The target is a bacterial EthD domain-containing protein.

Target sequence: MHSIVFIFKRHAELTLEEFYHHYEHVHGPIARQLPGLVEYRQHPVREAGSGDGDYADKLQGYDAISTYTFESAEAAAVAWTSETGKILDDDTLRMLDVSTMITMPVTIRTVFTQS

Starting minibinder sequence: GLSEETKKAIRGLIQQGKDFLKKYKALPMTDDLATEAKRYGLFIMKGLIFIDEVIDDPSEADIKILRQFAAELLKYQAAFEKALEKYEKELANN

Here is the predicted structure of the unmutated complex.
């Protein structure tokens, strides 16, 4: 398995509400069409509520985390070079601030899931 | 395997991507030039992990994918160079 994490701030021209809508309803449908994609997760950073204390300060200024999983690094490279990958990149430029985006390879392990 | 000349060229593309993100992040540009620069940088960023992992001892399948990636990078480079040429012409006219 080959997983990549993207951590990003929304594009400066988007309100948070415009970003949440675009991320789920425009970006997500494009991303799910990537060839060879095994799993794709969106983690929009929510507004802090009761009980969030110190958690609220951990990702200052960042608005979301995306996780893409492919079967291999080769499958990911094919996906990024695909027509869908190009459409996704153009949408990425409209949705987020690429200049501050953080990218890292990760291993995803599900240690527990409640049925 | 890959020749040392080819490995050097691919490593040069990796370094160009790193330098590109650093250089163009700091410079104001026209909207068209900035758009093509960001497309180029984003595509390079997504490919760097794969290239770094396989470049020293690629399989036959990896070589095919590296060639596809390099061909796509050259298209982004050409689009950026075209936008830069347009920008430079606009500066000369003003």
């Amino acid at each position: 398995m080959h997983s990549i994490v993207f951590i990003f701030k929304r594009h400066a021209e988007l309100t948070l509400e415009e970003f949440y809508h675009h991320y789920e309803h425009v970006h997500g449908p494009i991303a799910r069409q990537l060839p060879g994609l095994v799993e794709y997760r969106q983690h929009p950073v929510r507004e802090a509520g009761s009980g969030d204390g110190d958690y609220a300060d951990k990702l200052q200024g960042y608005d979301a985390i995306s996780t893409y999983t492919f079967e291999s690094a080769e499958a990911a490279a094919v996906a990024w070079t695909s027509e869908t990958g190009k459409i996704l990149d153009d949408d990425t430029l409209r949705m987020l601030d690429v200049s501050t985006m953080i990218t890292m390879p990760v291993t995803i392990r599900t240690v527990f899931t409640q049925s | 395997g890959l020749s040392e000349e080819t490995k050097k060229a691919i490593r040069g593309l990796i370094q160009q991507g790193k330098d590109f993100l650093k250089k163009y992040k700091a410079l104001p540009m026209t909207d068209d030039l900035a758009t093509e620069a960001k497309r180029y940088g984003l595509f390079i960023m997504k490919g760097l992990i794969f290239i770094d992992e396989v470049i020293d001892d690629p399989s036959e399948a990896d070589i095919k994918i590296l060639r596809q990636f390099a061909a796509e990078l050259l298209k982004y480079q050409a689009a950026f160079e075209k936008a830069l040429e347009k920008y430079e012409k606009e500066l000369a006219n003003n």

All structures and binding outcomes here are computed predictions, not measurements.

## Mutant 1: K38I and M45F

If the binder takes on K38I and M45F, its engagement with the target will likely be impaired. In the baseline, the starting design, these helix 2 residues rest against target L93 (K38) and M101 and T103 (M45). Both replacements are hydrophobic, yet the mutant cannot be placed reliably, and neither can be singled out.

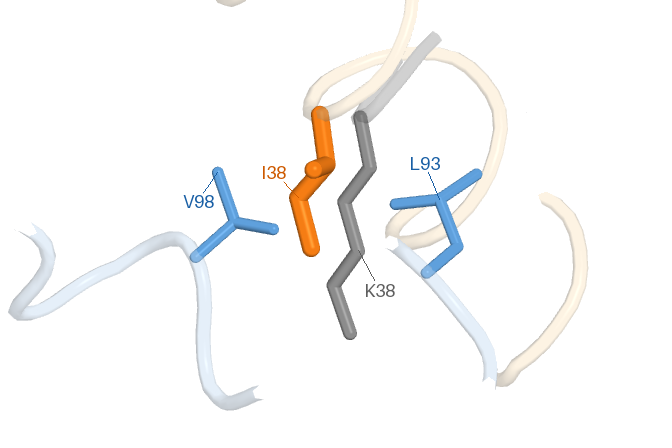
K38I near target L93 and V98, with the old side chain gray, the new one orange and target residues blue. Throughout, dashed lines are the polar contacts of just the one model drawn; some don't hold up in repeat predictions, and the text doesn't count them.

## Mutant 2: G1N

All told, the G1N variant is predicted to bind about as well as the baseline. Neither glycine nor asparagine makes a persistent target contact from the binder's N-terminus, and the substitution is not kept.

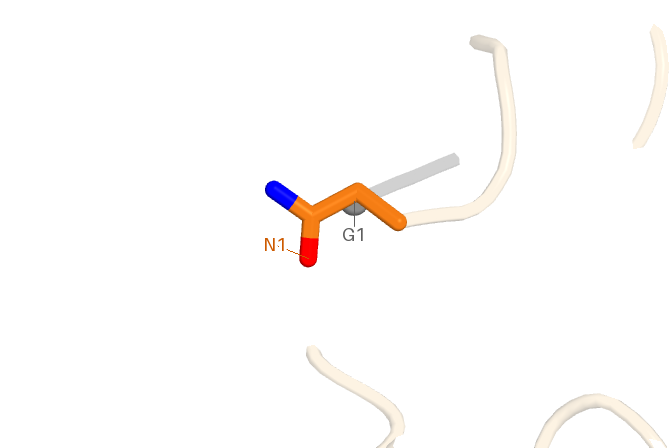
G1N, with no target residue close enough to draw.

## Mutant 3: R39N and F69I

Due to R39N and F69I, the modelled interaction is undermined, and its geometry becomes uncertain. Binder R39 forms a salt bridge with target D90 and touches L93, while F69, in helix 3, meets target T81. Asparagine lacks the charge for that bridge and isoleucine lacks the ring, so either could contribute.

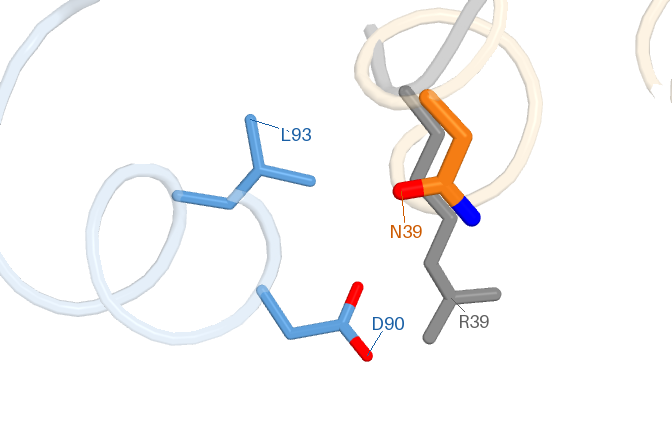
R39N overlaid on the baseline pose, with target D90 and L93.

## Mutant 4: R39E and Y76L

Together, R39E and Y76L likely disfavor complex formation, and no dependable binding mode emerges. Glutamate would face target D90 with a like charge, a plausible cause. Y76, in binder helix 3, only grazes target K86 and D89, but its share is unresolved.

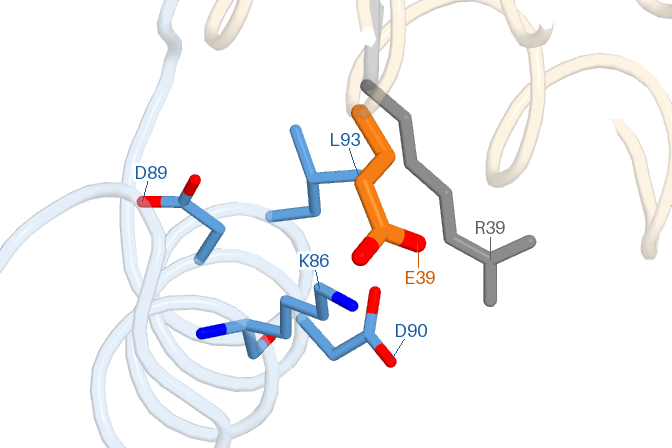
R39E overlaid on the baseline pose, with target K86, D89, D90 and L93.

## Mutant 5: F43I and K46P

Carrying F43I and K46P, the predicted complex appears less stable than the baseline, with no clear docking position. Binder F43 lies against target T81, while K46 contacts target F6 and W80 and pairs with D89. Proline removes that charge and may also distort helix 2.

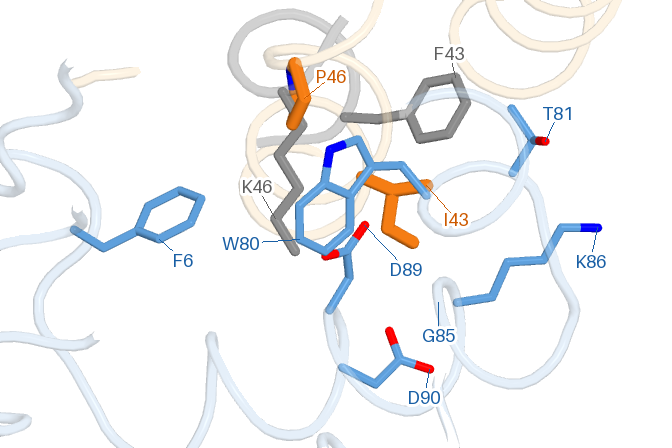
K46P and F43I overlaid on the baseline pose, with target residues including F6, W80, T81 and D89.

## Mutant 6: L42N and K46V

Per the model, L42N with K46V probably lowers affinity, leaving the binder's placement unsettled. L42 normally sits against target D89 and T92, and asparagine makes this position polar. Valine offers neither the reach nor the charge of K46. Either loss could matter.

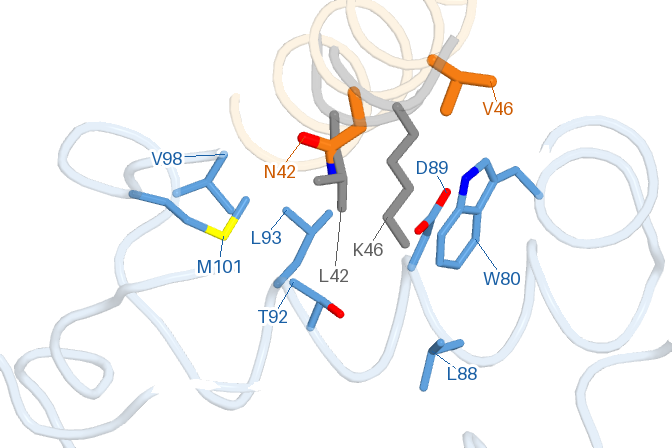
K46V and L42N overlaid on the baseline pose, with target residues including W80, D89 and T92.

## Mutant 7: G12N

If the binder takes on G12N, its engagement will likely be roughly preserved. G12, in helix 1, has no consistent target contact. The mutant's pose is uncertain, however, so the tie is tentative and the baseline stays.

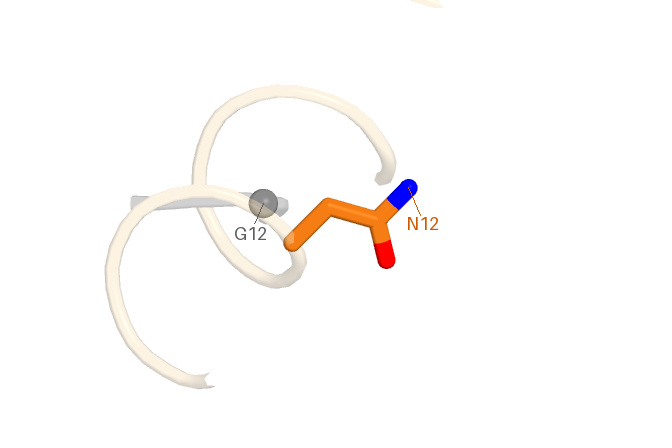
G12N, with no target residue within drawing range.

## Mutant 8: M45D and D62N

All told, the M45D/D62N variant is predicted to bind more strongly, and it becomes the baseline. In helix 3, D62 holds a negative charge beside target E74, whereas N62 hydrogen-bonds to it, plausibly relieving repulsion. D45 gives up methionine's contacts with target M101 and T103.

Elsewhere, binder I49 gains target T103, V54 gains A73, and F50 trades E74 for W80. The benefit cannot be assigned to either substitution alone.

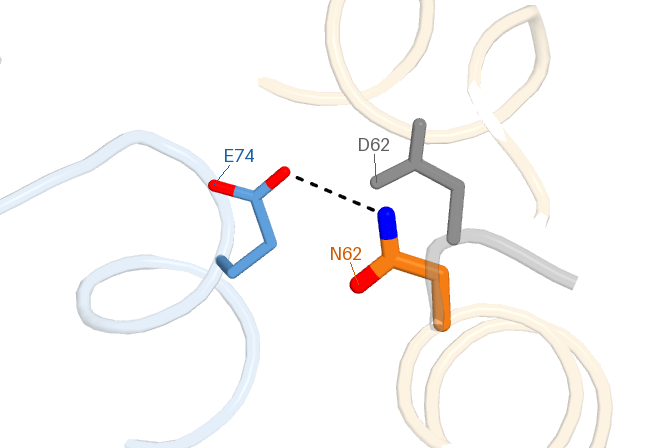
D62N beside target E74.

## Mutant 9: F43V

Due to F43V, the predicted interaction is severely undermined, and the binder has no reliable placement. This single substitution shows that the position matters. Valine is probably too small to replace the ring, which meets target T81 in the baseline and may also support the binder's own fold.

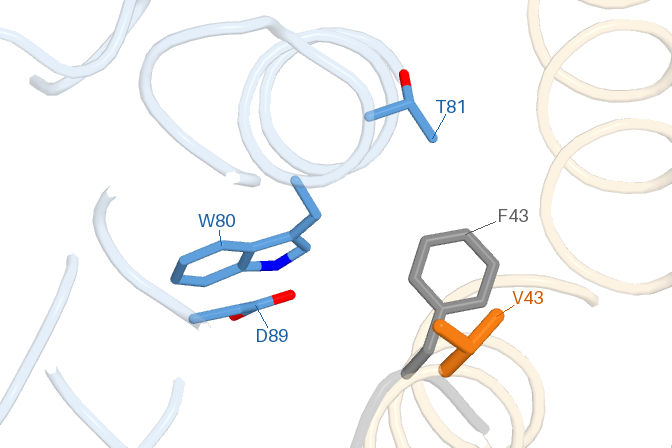
F43V overlaid on the baseline pose, with target W80, T81 and D89.

## Mutant 10: F43V and G47I

F43V with G47I likely disfavors complex formation strongly, again without a trustworthy pose. Binder G47, one helical turn from F43, makes no lasting target contact. Added bulk there does not compensate for losing the ring beside target T81.

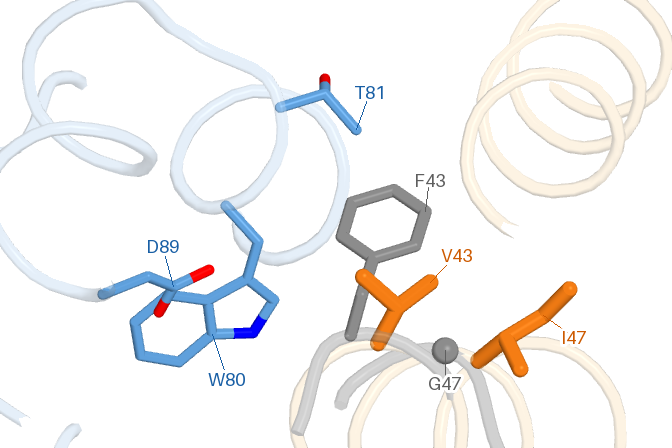
F43V and G47I, with target W80, T81 and D89.

## Mutant 11: E5K and T35N

Carrying E5K and T35N, the modelled complex appears about as stable as the baseline, which is retained. Binder position 5, in helix 1, holds no target contact with either charge. Position 35, in helix 2, only brushes target L93 before and after.

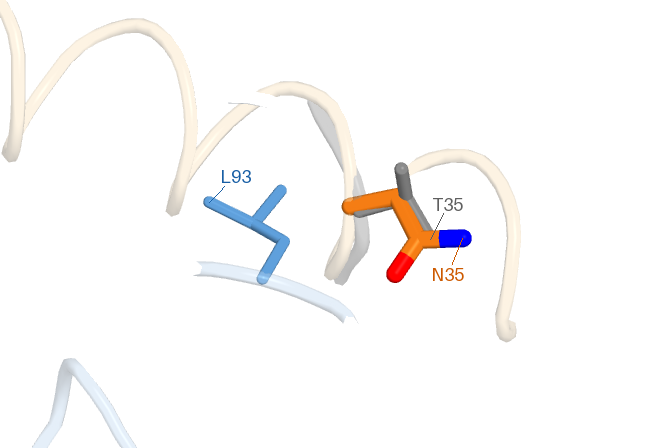
T35N near target L93.

## Mutant 12: F43V and E53Y

Per the model, F43V with E53Y probably lowers affinity sharply, and the docking is unresolved. Binder E53, in helix 2, contacts target A73 in the baseline. F43V alone causes a large drop, so little can be inferred about the tyrosine.

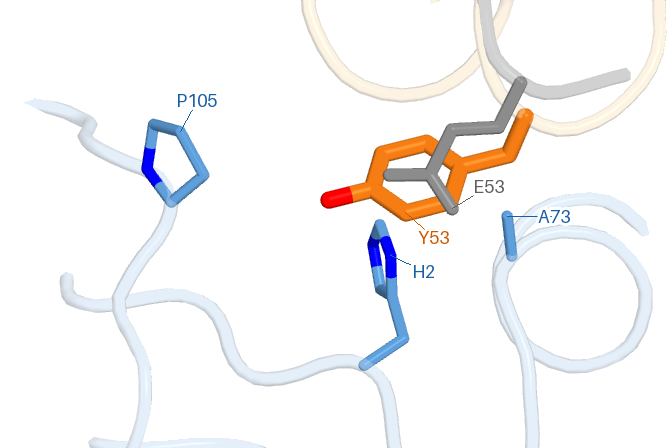
E53Y overlaid on the baseline pose, with target H2, A73 and P105.

## Mutant 13: L42M and F43Y

If the binder takes on L42M and F43Y, its engagement will likely be greatly impaired. Both substitutions are conservative, yet no convincing pose results. The fit of L42 against target D89 and T92, or of F43 against T81, may leave little room for a longer chain or an extra hydroxyl.

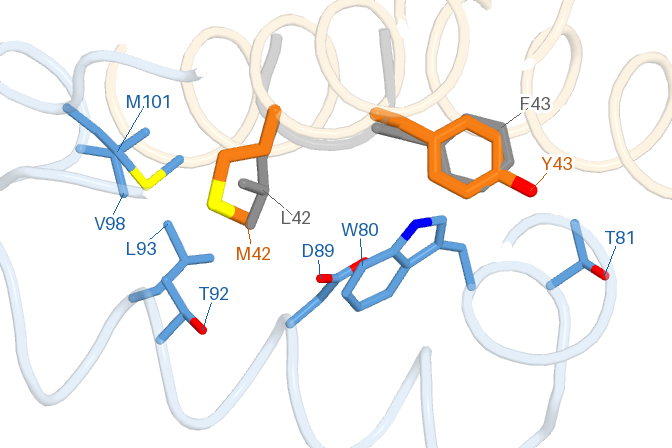
L42M and F43Y, with target residues including T81, D89 and T92.

## Mutant 14: G1N and I63A

All told, the G1N/I63A variant is expected to bind more strongly, and both substitutions enter the baseline. Neither position engages the target steadily before or after, so contacts do not explain the gain. G1N made little difference in the starting design, which tentatively points to I63A in helix 3.

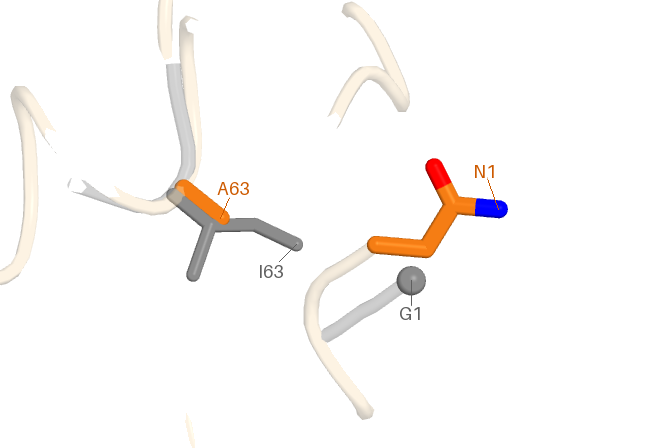
G1N and I63A, with no target residue near enough to draw.

## Mutant 15: V54A and Y76N

Due to V54A and Y76N, the computed interaction is heavily undermined, and its arrangement is unclear. Binder V54, in helix 2, lies against target A73 and E74, which alanine may be too short to reach. Y76 only skims target K86 and D89, though asparagine there could also contribute.

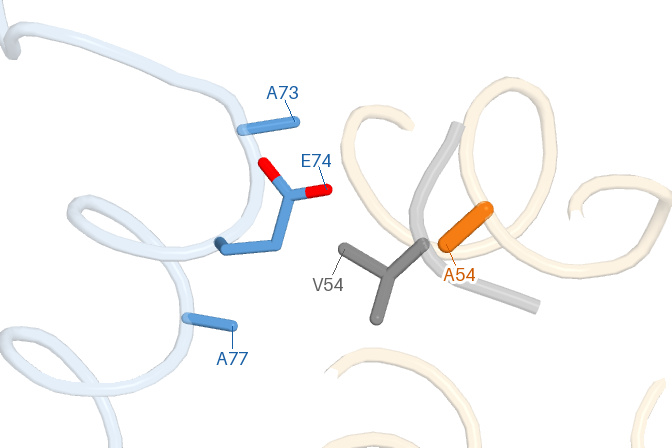
V54A with target A73, E74 and A77.

## Mutant 16: N62G

N62G likely favors complex formation and is carried forward. Glycine gives up the hydrogen bond and packing with target E74, and binder E53 loses a hydrogen bond to target H2. These losses do not explain the gain, but they suggest that neither bond is essential.

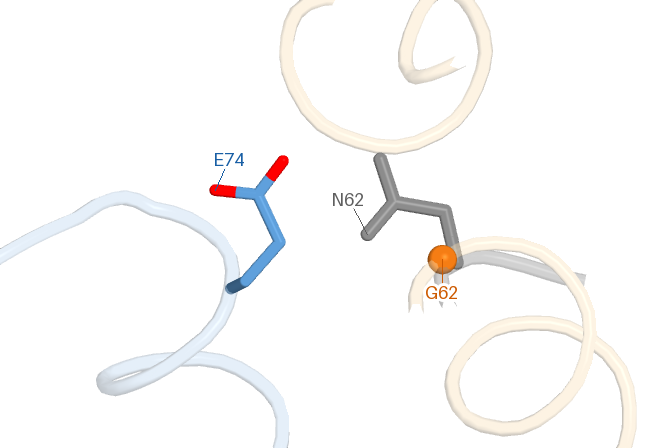
N62G near target E74.

## Mutant 17: Y76Q

Carrying Y76Q, the predicted complex appears more stable than the baseline and replaces it. Tyrosine's marginal contacts with target K86 and D89 disappear, as does binder F69's contact with target T81. No new contact accounts for the improvement.

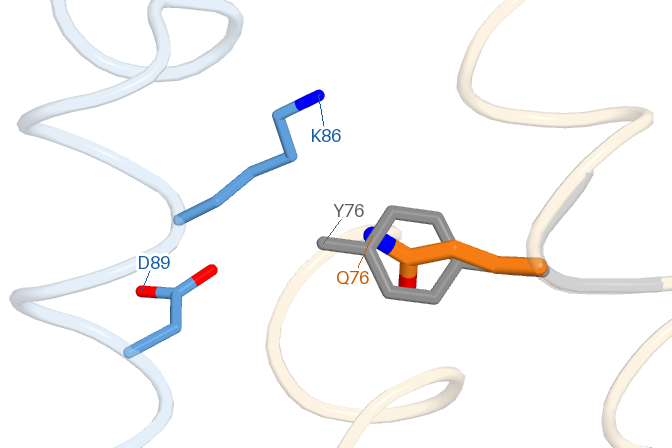
Y76Q with target K86 and D89.

## Mutant 18: E53N

Per the model, E53N probably lowers affinity substantially, so it is not kept. Asparagine still touches target A73, while binder L42 gains target M101, F50 gains A73 and F69 regains T81. The added contacts leave the drop unexplained, although glutamate's charge or length may matter.

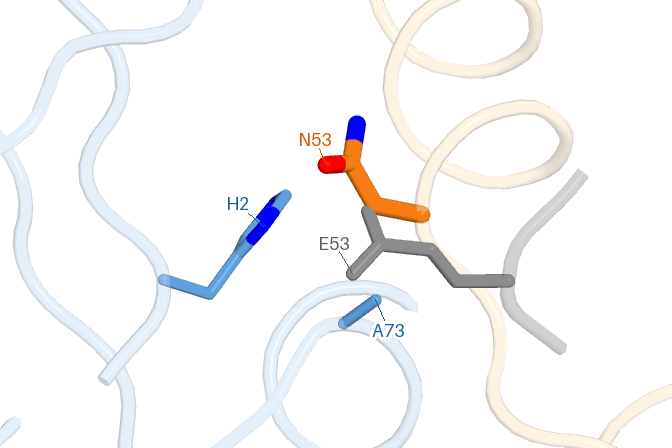
E53N with target H2 and A73.

## The resulting design

Mutant 17 is the best overall, carrying G1N, M45D, D62G, I63A and Y76Q. It is predicted to bind far better than the starting design, and its interface is modelled with confidence.

Final sequence: NLSEETKKAIRGLIQQGKDFLKKYKALPMTDDLATEAKRYGLFIDKGLIFIDEVIDDPSEAGAKILRQFAAELLKQQAAFEKALEKYEKELANN

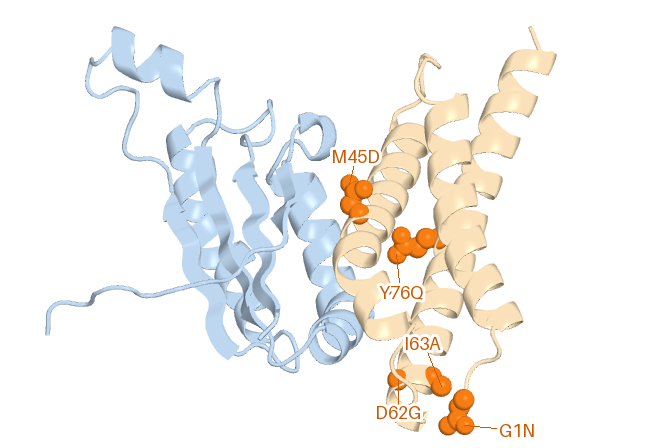
The final complex, with the target pale blue, the binder pale orange and side chains that differ from the start as orange spheres.

## What the target favors

The predictions favor an interface carried mainly by binder helix 2. Long, basic side chains suit positions 39 and 46: R39 pairs with target D90, and K46 pairs with D89 while lying against F6 and W80. K38 covers target L93 and V98.

Hydrophobic residues supply much of the packing, with L42 on target D89 and T92, I49 on I4, T103 and P105, F50 on A77 and W80, and V54 on A73 and E74. From helix 3, I65 meets target E74 and V78, and the acidic E72 forms a salt bridge with K86. These preferences rest on modelled contacts or paired substitutions.

Single substitutions give firmer support to phenylalanine at binder position 43, although it is not among the final model's contacts, and to glutamate at 53. They also favor glycine over asparagine at 62 and glutamine over tyrosine at 76.

The predictions argue against shrinking F43 or replacing E53 with asparagine and, less directly, against removing the positive charges at 39 and 46 or placing an acid at 62. Some like charges appear tolerable, since binder D57 remains near target E74 and binder K75 near target K86. Extra contacts alone do not guarantee stronger predicted binding.